Engineer: The target is a NusG-like N-terminal domain-containing protein from the Patescibacteria group. Its site combines helices, an exposed strand edge and lysine-rich loops.

Target sequence: MKGIFNFMEFNEGKFNKIKEKAGRIYSEKKKIFCPYFGFVVVLNSDGFHHLQFSDRRERSKSEQFLKFSLLPLALKVINKSGTVQEVRKTMQPVGKKGRDGFRIVKDVHYWAFIAIVGDDKKIKIKTILKKIGEGNVIFWSVMPCSSLKNGQKLYSVNIEDE

Starting minibinder, 84 residues: HINTEAFGGMEHEEISDRLIELAQAGVSRLSIREALEEVFNDSEADERENGAEYISEDPEIREEIDEFFNDLADFVAGPSSDDQ

Predicted structure:
């Protein structure tokens, strides 16, 4: 048997385990105080879904694994950050189409917190928060910032899809 | 020992794929973990100048960092040779 098949079977078990851990965090934590805002950020099902799907397409299992495994550190970033590194406001159609065939357009705010966490073993991570209209600020995404060459592409194109 | 300078300019998925190939070629899980730690650490050389926030570790953060690298190493390298 090739090691690739055994590795894929192990990866699926490890993936399910990390996803289950992320699910428990969502059920237990729910709200995280953020010093930058002076109020709580919410962990809800829309944010949890976004760790798995982007633009209705399922993310790769490797990408999902990274986001689930970074989740505890993302919550630490939210709870300890006093500064934000990117703010983006856009107008987006949200919700279901009305009888006229159009969705209501609302302000959608995104915040990106880029932080280096740790002392000897350090991780640079980007944590994205989202707010629709007058709704709560929710945790939206997390990713490593391990590639220095792509900072411009990461900022300019798809914060809502990260 | 893995030379992580060869990873410059790669995305983390490319680095992950490269490390998986090395693990299957017999590189130890410890070497894989050390390479992962070095890859993440190298990305921060200039980041204080770019306005990133620093969050110093406390015991809980230290444990979470260790768990992250353990989980990644297990994902990349697999369990220690019990599939033989």
């Amino acid at each position: 048997m090739k090691g690739i098949f055994n590795f894929m079977e192990f990866n699926e078990g490890k993936f399910n385990k990390i996803k289950e851990k992320a699910g428990r965090i969502y059920s237990e934590k729910k709200k995280i105080f953020c010093p930058y805002f002076g109020f709580v950020v919410v962990l809800n099902s829309d944010g949890f879904h976004h760790l798995q799907f982007s633009d209705r397409r399922e993310r790769s299992k490797s990408e999902q694994f990274l986001k689930f495994s970074l989740l505890p550190l993302a919550l630490k970033v939210i709870n300890k950050s006093g500064t934000v590194q990117e703010v983006r406001k856009t107008m987006q159609p949200v919700g279901k189409k009305g009888r006229d065939g159009f969705r209501i357009v609302k302000d959608v705010h995104y915040w990106a917190f880029i932080a280096i966490v740790g002392d000897d073993k350090k991780i640079k991570i980007k944590t994205i928060l989202k707010k629709i209209g007058e709704g709560n600020v929710i945790f939206w995404s997390v990713m490593p910032c391990s590639s220095l060459k792509n900072g411009q592409k990461l900022y300019s194109v798809n914060i809502e899809d990260e | 020992h893995i030379n992580t300078e060869a990873f410059g300019g790669m995305e983390h998925e490319e680095i992950s794929d490269r490390l998986i190939e090395l693990a299957q070629a017999g590189v130890s899980r410890l070497s894989i973990r050390e390479a992962l730690e070095e890859v993440f650490n190298d990305s921060e050389a200039d980041e204080r100048e770019n306005g990133a926030e620093y969050i110093s570790e406390d015991p809980e953060i230290r444990e979470e960092i260790d768990e992250f690298f353990n989980d990644l190493a297990d994902f990349v390298a697999g369990p220690s040779s019990d599939d033989q």

How are designs compared?

Analyst: Every structure and binding outcome here is a model's prediction, not a measurement. Each design makes swaps in the incumbent, the best binder so far, and they carry forward only if it ranks higher. Residues are the binder's unless I assign them to the target.

Engineer: Does Q24R+E47R+F68G disrupt association with the target?

Analyst: Yes, predicted association is severely disrupted. F68, in helix 4, nestles among target L66, S69, L70 and I123, and glycine loses all of that. R47 also largely leaves target I116. Lost hydrophobic packing is the likely cause, though no swap is isolated.

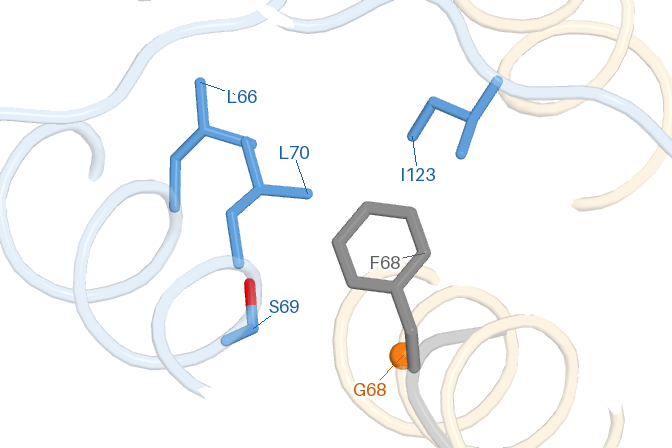
F68G beside target L66, S69, L70 and I123, with the old side chain gray, the new orange and target residues blue. Here and below, any dashes link polar atoms that lie close in one sampled model; the text goes by what most predictions agree on, which may be fewer bonds.

Engineer: Before I order E37R+F75Y, does it hurt binding?

Analyst: No, it's predicted to be essentially neutral. R37 gives up a salt bridge to target K121, while Y75 keeps the ring's packing and adds a hydrogen bond to target S62's backbone. These may offset each other.

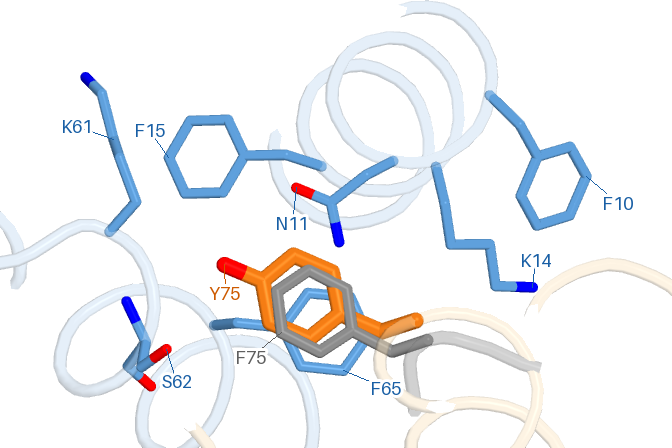
F75Y beside target N11, S62 and F65.

Engineer: In which direction does Q24N+F40L+E60R push binding?

Analyst: Downward, in the prediction. L40 still meets target P144 and adds I123, but position 60 in helix 4 loses its salt bridge to target K76. Arginine should suit that lysine poorly, although the other swaps may contribute.

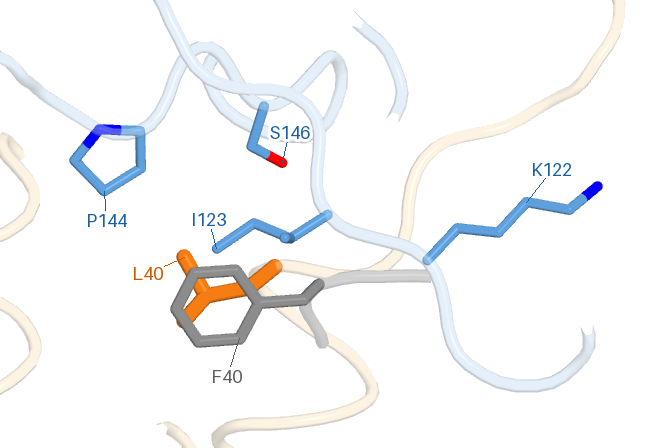
F40L beside target I123 and P144.

Engineer: Rate S43N+A52V+Y54R for binding.

Analyst: Neutral, the model suggests. Valine covers target I114 and I116 as alanine does. In the binder's strand, R54 trades tyrosine's contact with target I116 for a like charge near K122, with no evident net cost.

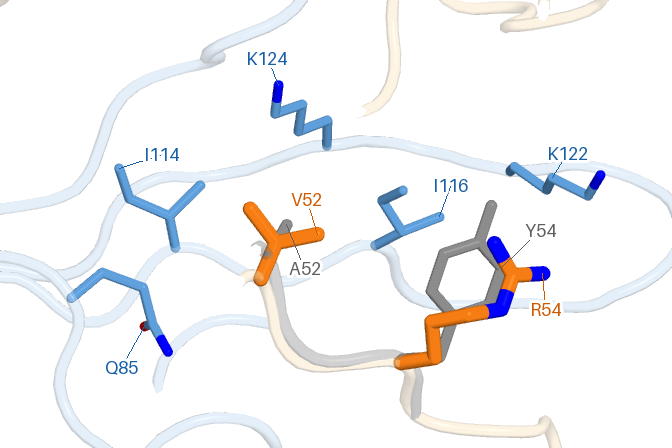
A52V and Y54R beside target I114, I116 and K122.

Engineer: Does G9N+E53N disrupt association?

Analyst: No, computed association is about unchanged. N53 preserves the backbone pairing with target I114 and I116 and still hydrogen-bonds to target T83, so the charge seems dispensable. N9 only grazes target Q152.

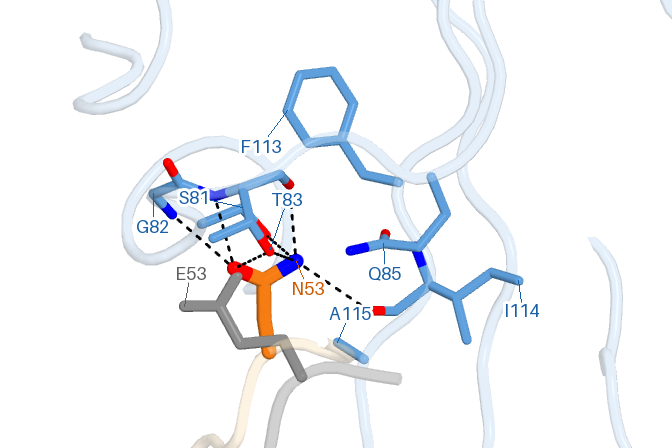
E53N beside target S81, G82, T83 and I114.

Engineer: Before E11S+N41T+S56P goes on the order sheet, does it hurt binding?

Analyst: No, it's predicted to help greatly, and this becomes the incumbent. Where E11 has no stable partner, S11 rests against target Y155, and neighboring G9 and M10 pair their backbones with target K153 and Y155. T41 gains contact with target K121, while P56 stays peripheral. The newly attached loop may explain the gain, but the swaps arrive together.

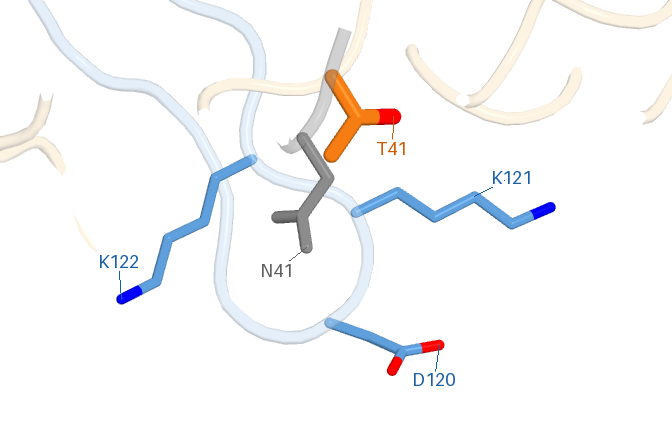
N41T beside target D120, K121 and K122.

Engineer: Which way does H12Y+P79D push binding?

Analyst: Nowhere; predicted binding stays put. H12, in helix 1, touches target P144, C145, S146 and L154. Tyrosine instead meets target S62 and L66, and the G9 and M10 pairing disappears. A new salt bridge from D79 to target K14 may partly compensate.

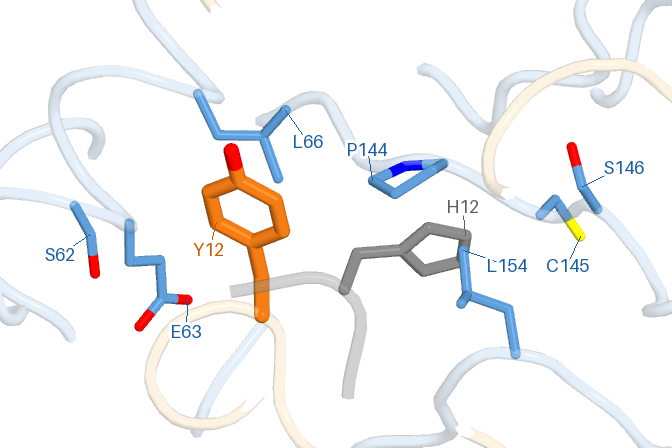
H12Y beside target S62, L66, P144 and L154.

Engineer: How do you rate S16L+E64L+P79E?

Analyst: Most likely neutral, as modelled. L16 reaches target S62, while E79 draws back from target F10. L64 retains glutamate's packing against target P72, L73 and K76 but cannot form its salt bridge.

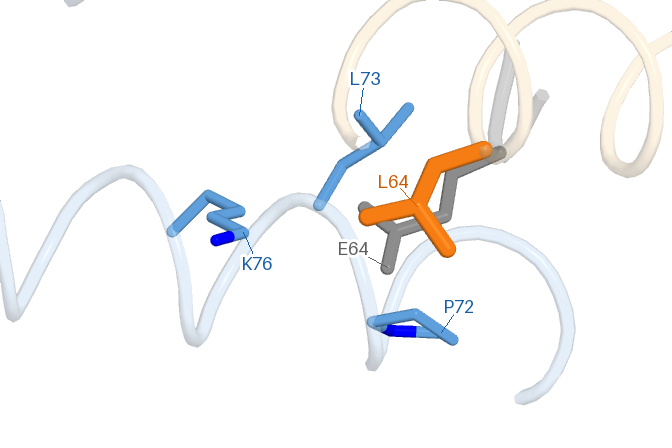
E64L beside target P72, L73 and K76.

Engineer: Does T41W+D42Y+E57R disrupt association?

Analyst: Yes, predicted association weakens. Y42 adds packing around target I116 and I123, but R57 loses its loop's hydrogen bonds to target D119, despite the now complementary charge. E37's salt bridge to target K121 also goes. Those losses may outweigh the extra packing.

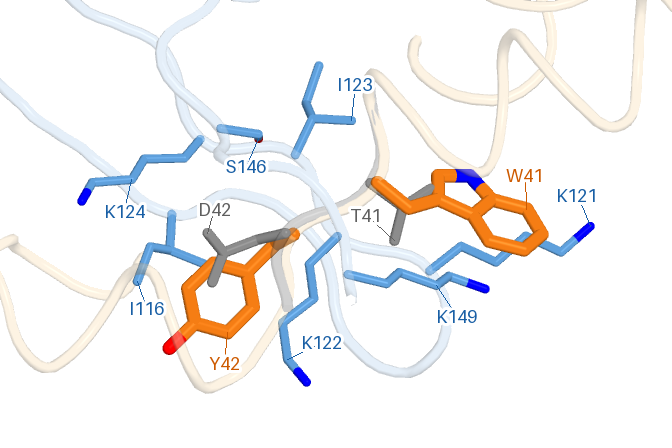
D42Y and T41W beside target I116, K121, K122 and K124.

Engineer: Before I order Q24F+E38W+I61N, does binding suffer?

Analyst: Yes, it's expected to suffer badly. F24 loses contact with target F7, W38 forfeits a salt bridge to target K149, and N61 puts a polar group against hydrophobic target V117. The loop at positions 9 to 11 also loses its hold. Any of these could contribute.

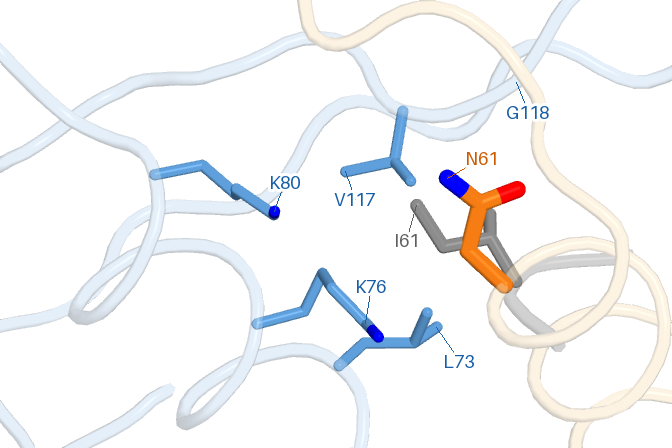
I61N beside target K76, K80 and V117.

Engineer: In which direction does T4S+M10V move binding?

Analyst: Sharply downward, by prediction. T4 has little contact to lose, but V10 lacks methionine's backbone pairing with target Y155, and G9 and S11 lose their partners too. Loop detachment is a plausible cause, though the contacts don't show why these swaps trigger it.

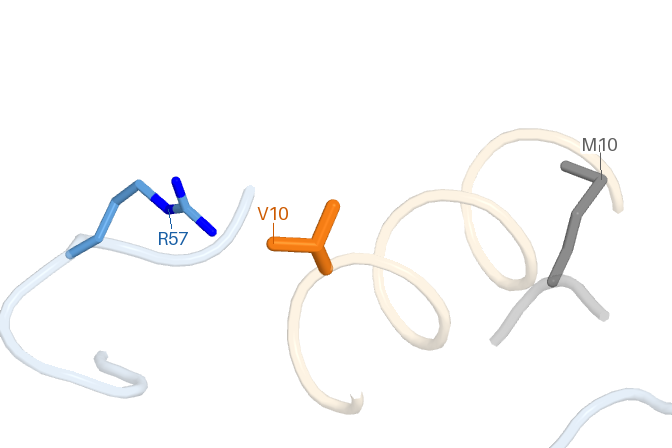
M10V, with the old binder laid onto the new pose, and target R57.

Engineer: Rate S16L+D42A as a modification.

Analyst: Beneficial, the model says, making this the incumbent. In helix 1, leucine lies against target S62 and L66, which serine only brushes. A42 keeps its backbone pairing with target K122 and adds a backbone bond to target K149. S16L also appears in an earlier neutral design, so it can't take sole credit.

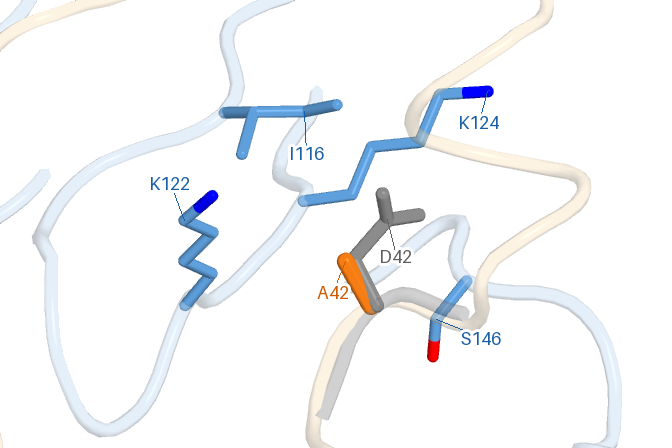
D42A beside target I116, K122 and K124.

Engineer: Does V39I+E47L+A52V disrupt association?

Analyst: No, modelled association holds steady. In helix 3, L47 exchanges a salt bridge to target K122 for hydrophobic contact with target I116, perhaps an even trade. I39 and V52 keep their predecessors' partners.

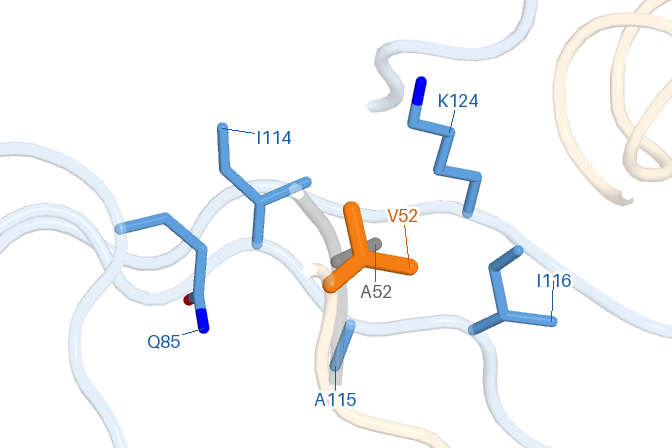
A52V beside target Q85, I114 and I116.

Engineer: If I order R33V+E53H, does it hurt binding?

Analyst: No, the prediction is essentially neutral. V33 removes a positive charge near target K121. H53 drops the hydrogen bonds to target G82 and T83 but keeps the strand pairing, suggesting the backbone matters more here.

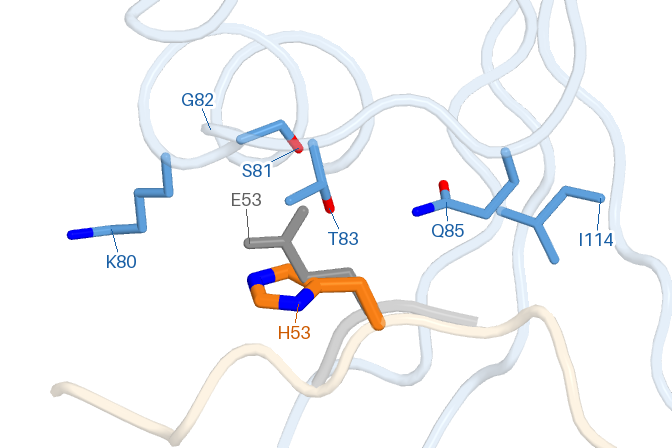
E53H beside target G82, T83 and I114.

Engineer: Where does E37H+G51S+E60Y push binding?

Analyst: Nowhere much, as computed. Salt bridges to target K121 and K76 vanish, and S51 stays marginal. E60's bridge therefore looks expendable, so the earlier E60R design may suffer from charge reversal or from its other swaps.

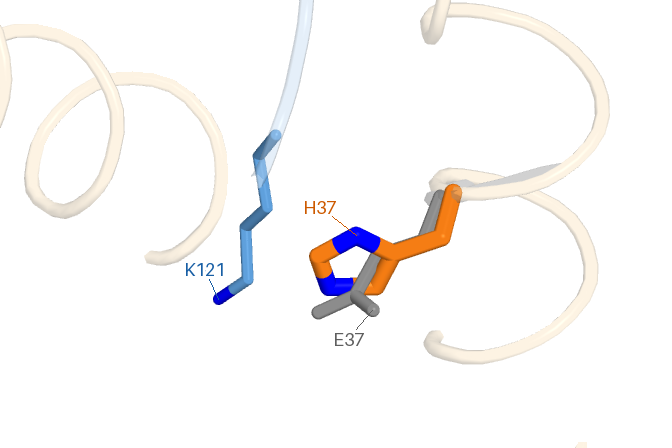
E37H beside target K121.

Engineer: What's your rating of M10I+A45Y?

Analyst: Predicted to be neutral. Y45 extends beyond alanine onto target K149, N150 and G151 without evident benefit. I10 keeps the backbone pairing with target Y155. Isoleucine is beta-branched like valine, so branching alone can't explain the M10V design.

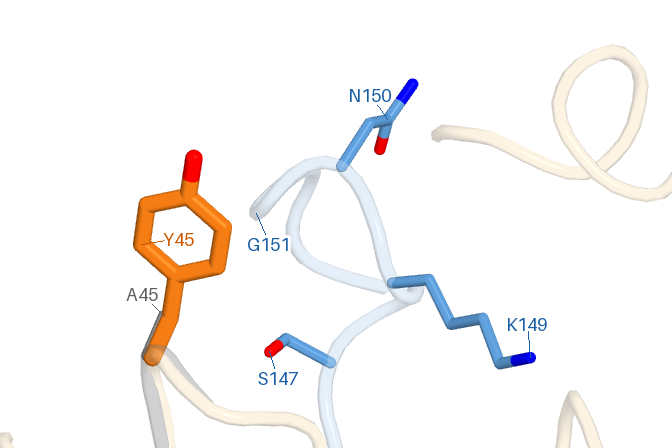
A45Y beside target K149, N150 and G151.

Engineer: Is association disrupted by A52V+P79S?

Analyst: No, it's expected to be unaffected. Valine again matches alanine against target I114 and I116. S79 loosens proline's contact with target F10, which appears to matter little.

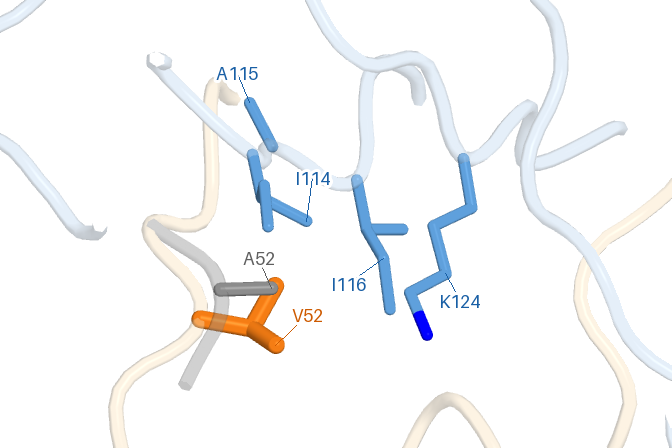
A52V beside target I114, A115 and I116.

Engineer: Before I order E13R+I65G, does it hurt binding?

Analyst: No, it's modelled as roughly neutral. Glycine gives up most of I65's packing against target L73 and I123. R13 still meets target S62 and E63 and removes a like-charge pairing with the latter, possibly offsetting that loss.

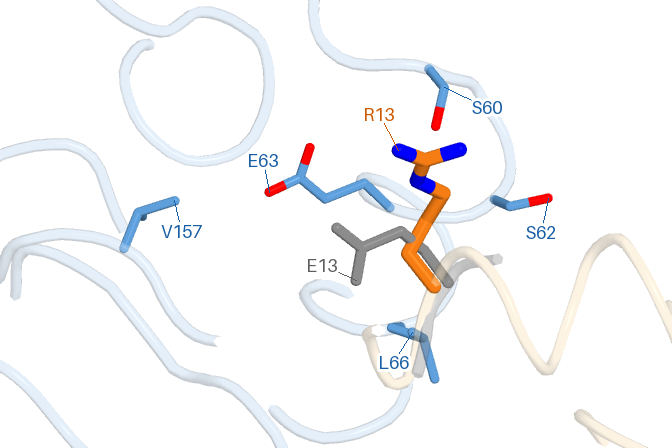
E13R beside target S62 and E63.

Engineer: Which design comes out best?

Analyst: The one carrying E11S+S16L+N41T+D42A+S56P. Its predicted binding is far better than the start's, and its interface is modelled with confidence.

Final sequence: HINTEAFGGMSHEEILDRLIELAQAGVSRLSIREALEEVFTASEADERENGAEYIPEDPEIREEIDEFFNDLADFVAGPSSDDQ

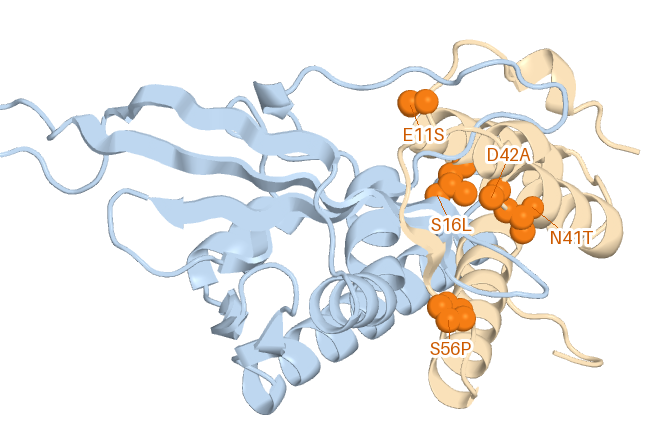
The final complex, target pale blue and binder pale orange, with side chains that differ from the start as orange spheres.

Engineer: So what does this target want from a binder?

Analyst: The predictions favor backbone pairing in two places: E53 and I55 along target I114, I116 and G118, and G9 and M10 along target K153 and Y155. Position 53 accepts glutamate, asparagine or histidine, and position 10 methionine or isoleucine. They also favor hydrophobic side chains at L16, I55, I61 and F68, with an aromatic ring at 75, and small loop residues at S11, T41 and A42. Several individual salt bridges look negotiable, as do positions 52 and 79.

The predictions argue against stripping F68's ring, making I61 polar, facing target K76 with arginine at 60, crowding positions 41 and 42 with aromatics, or making T4S+M10V. Each warning comes from grouped swaps, so blame on any single residue remains an inference.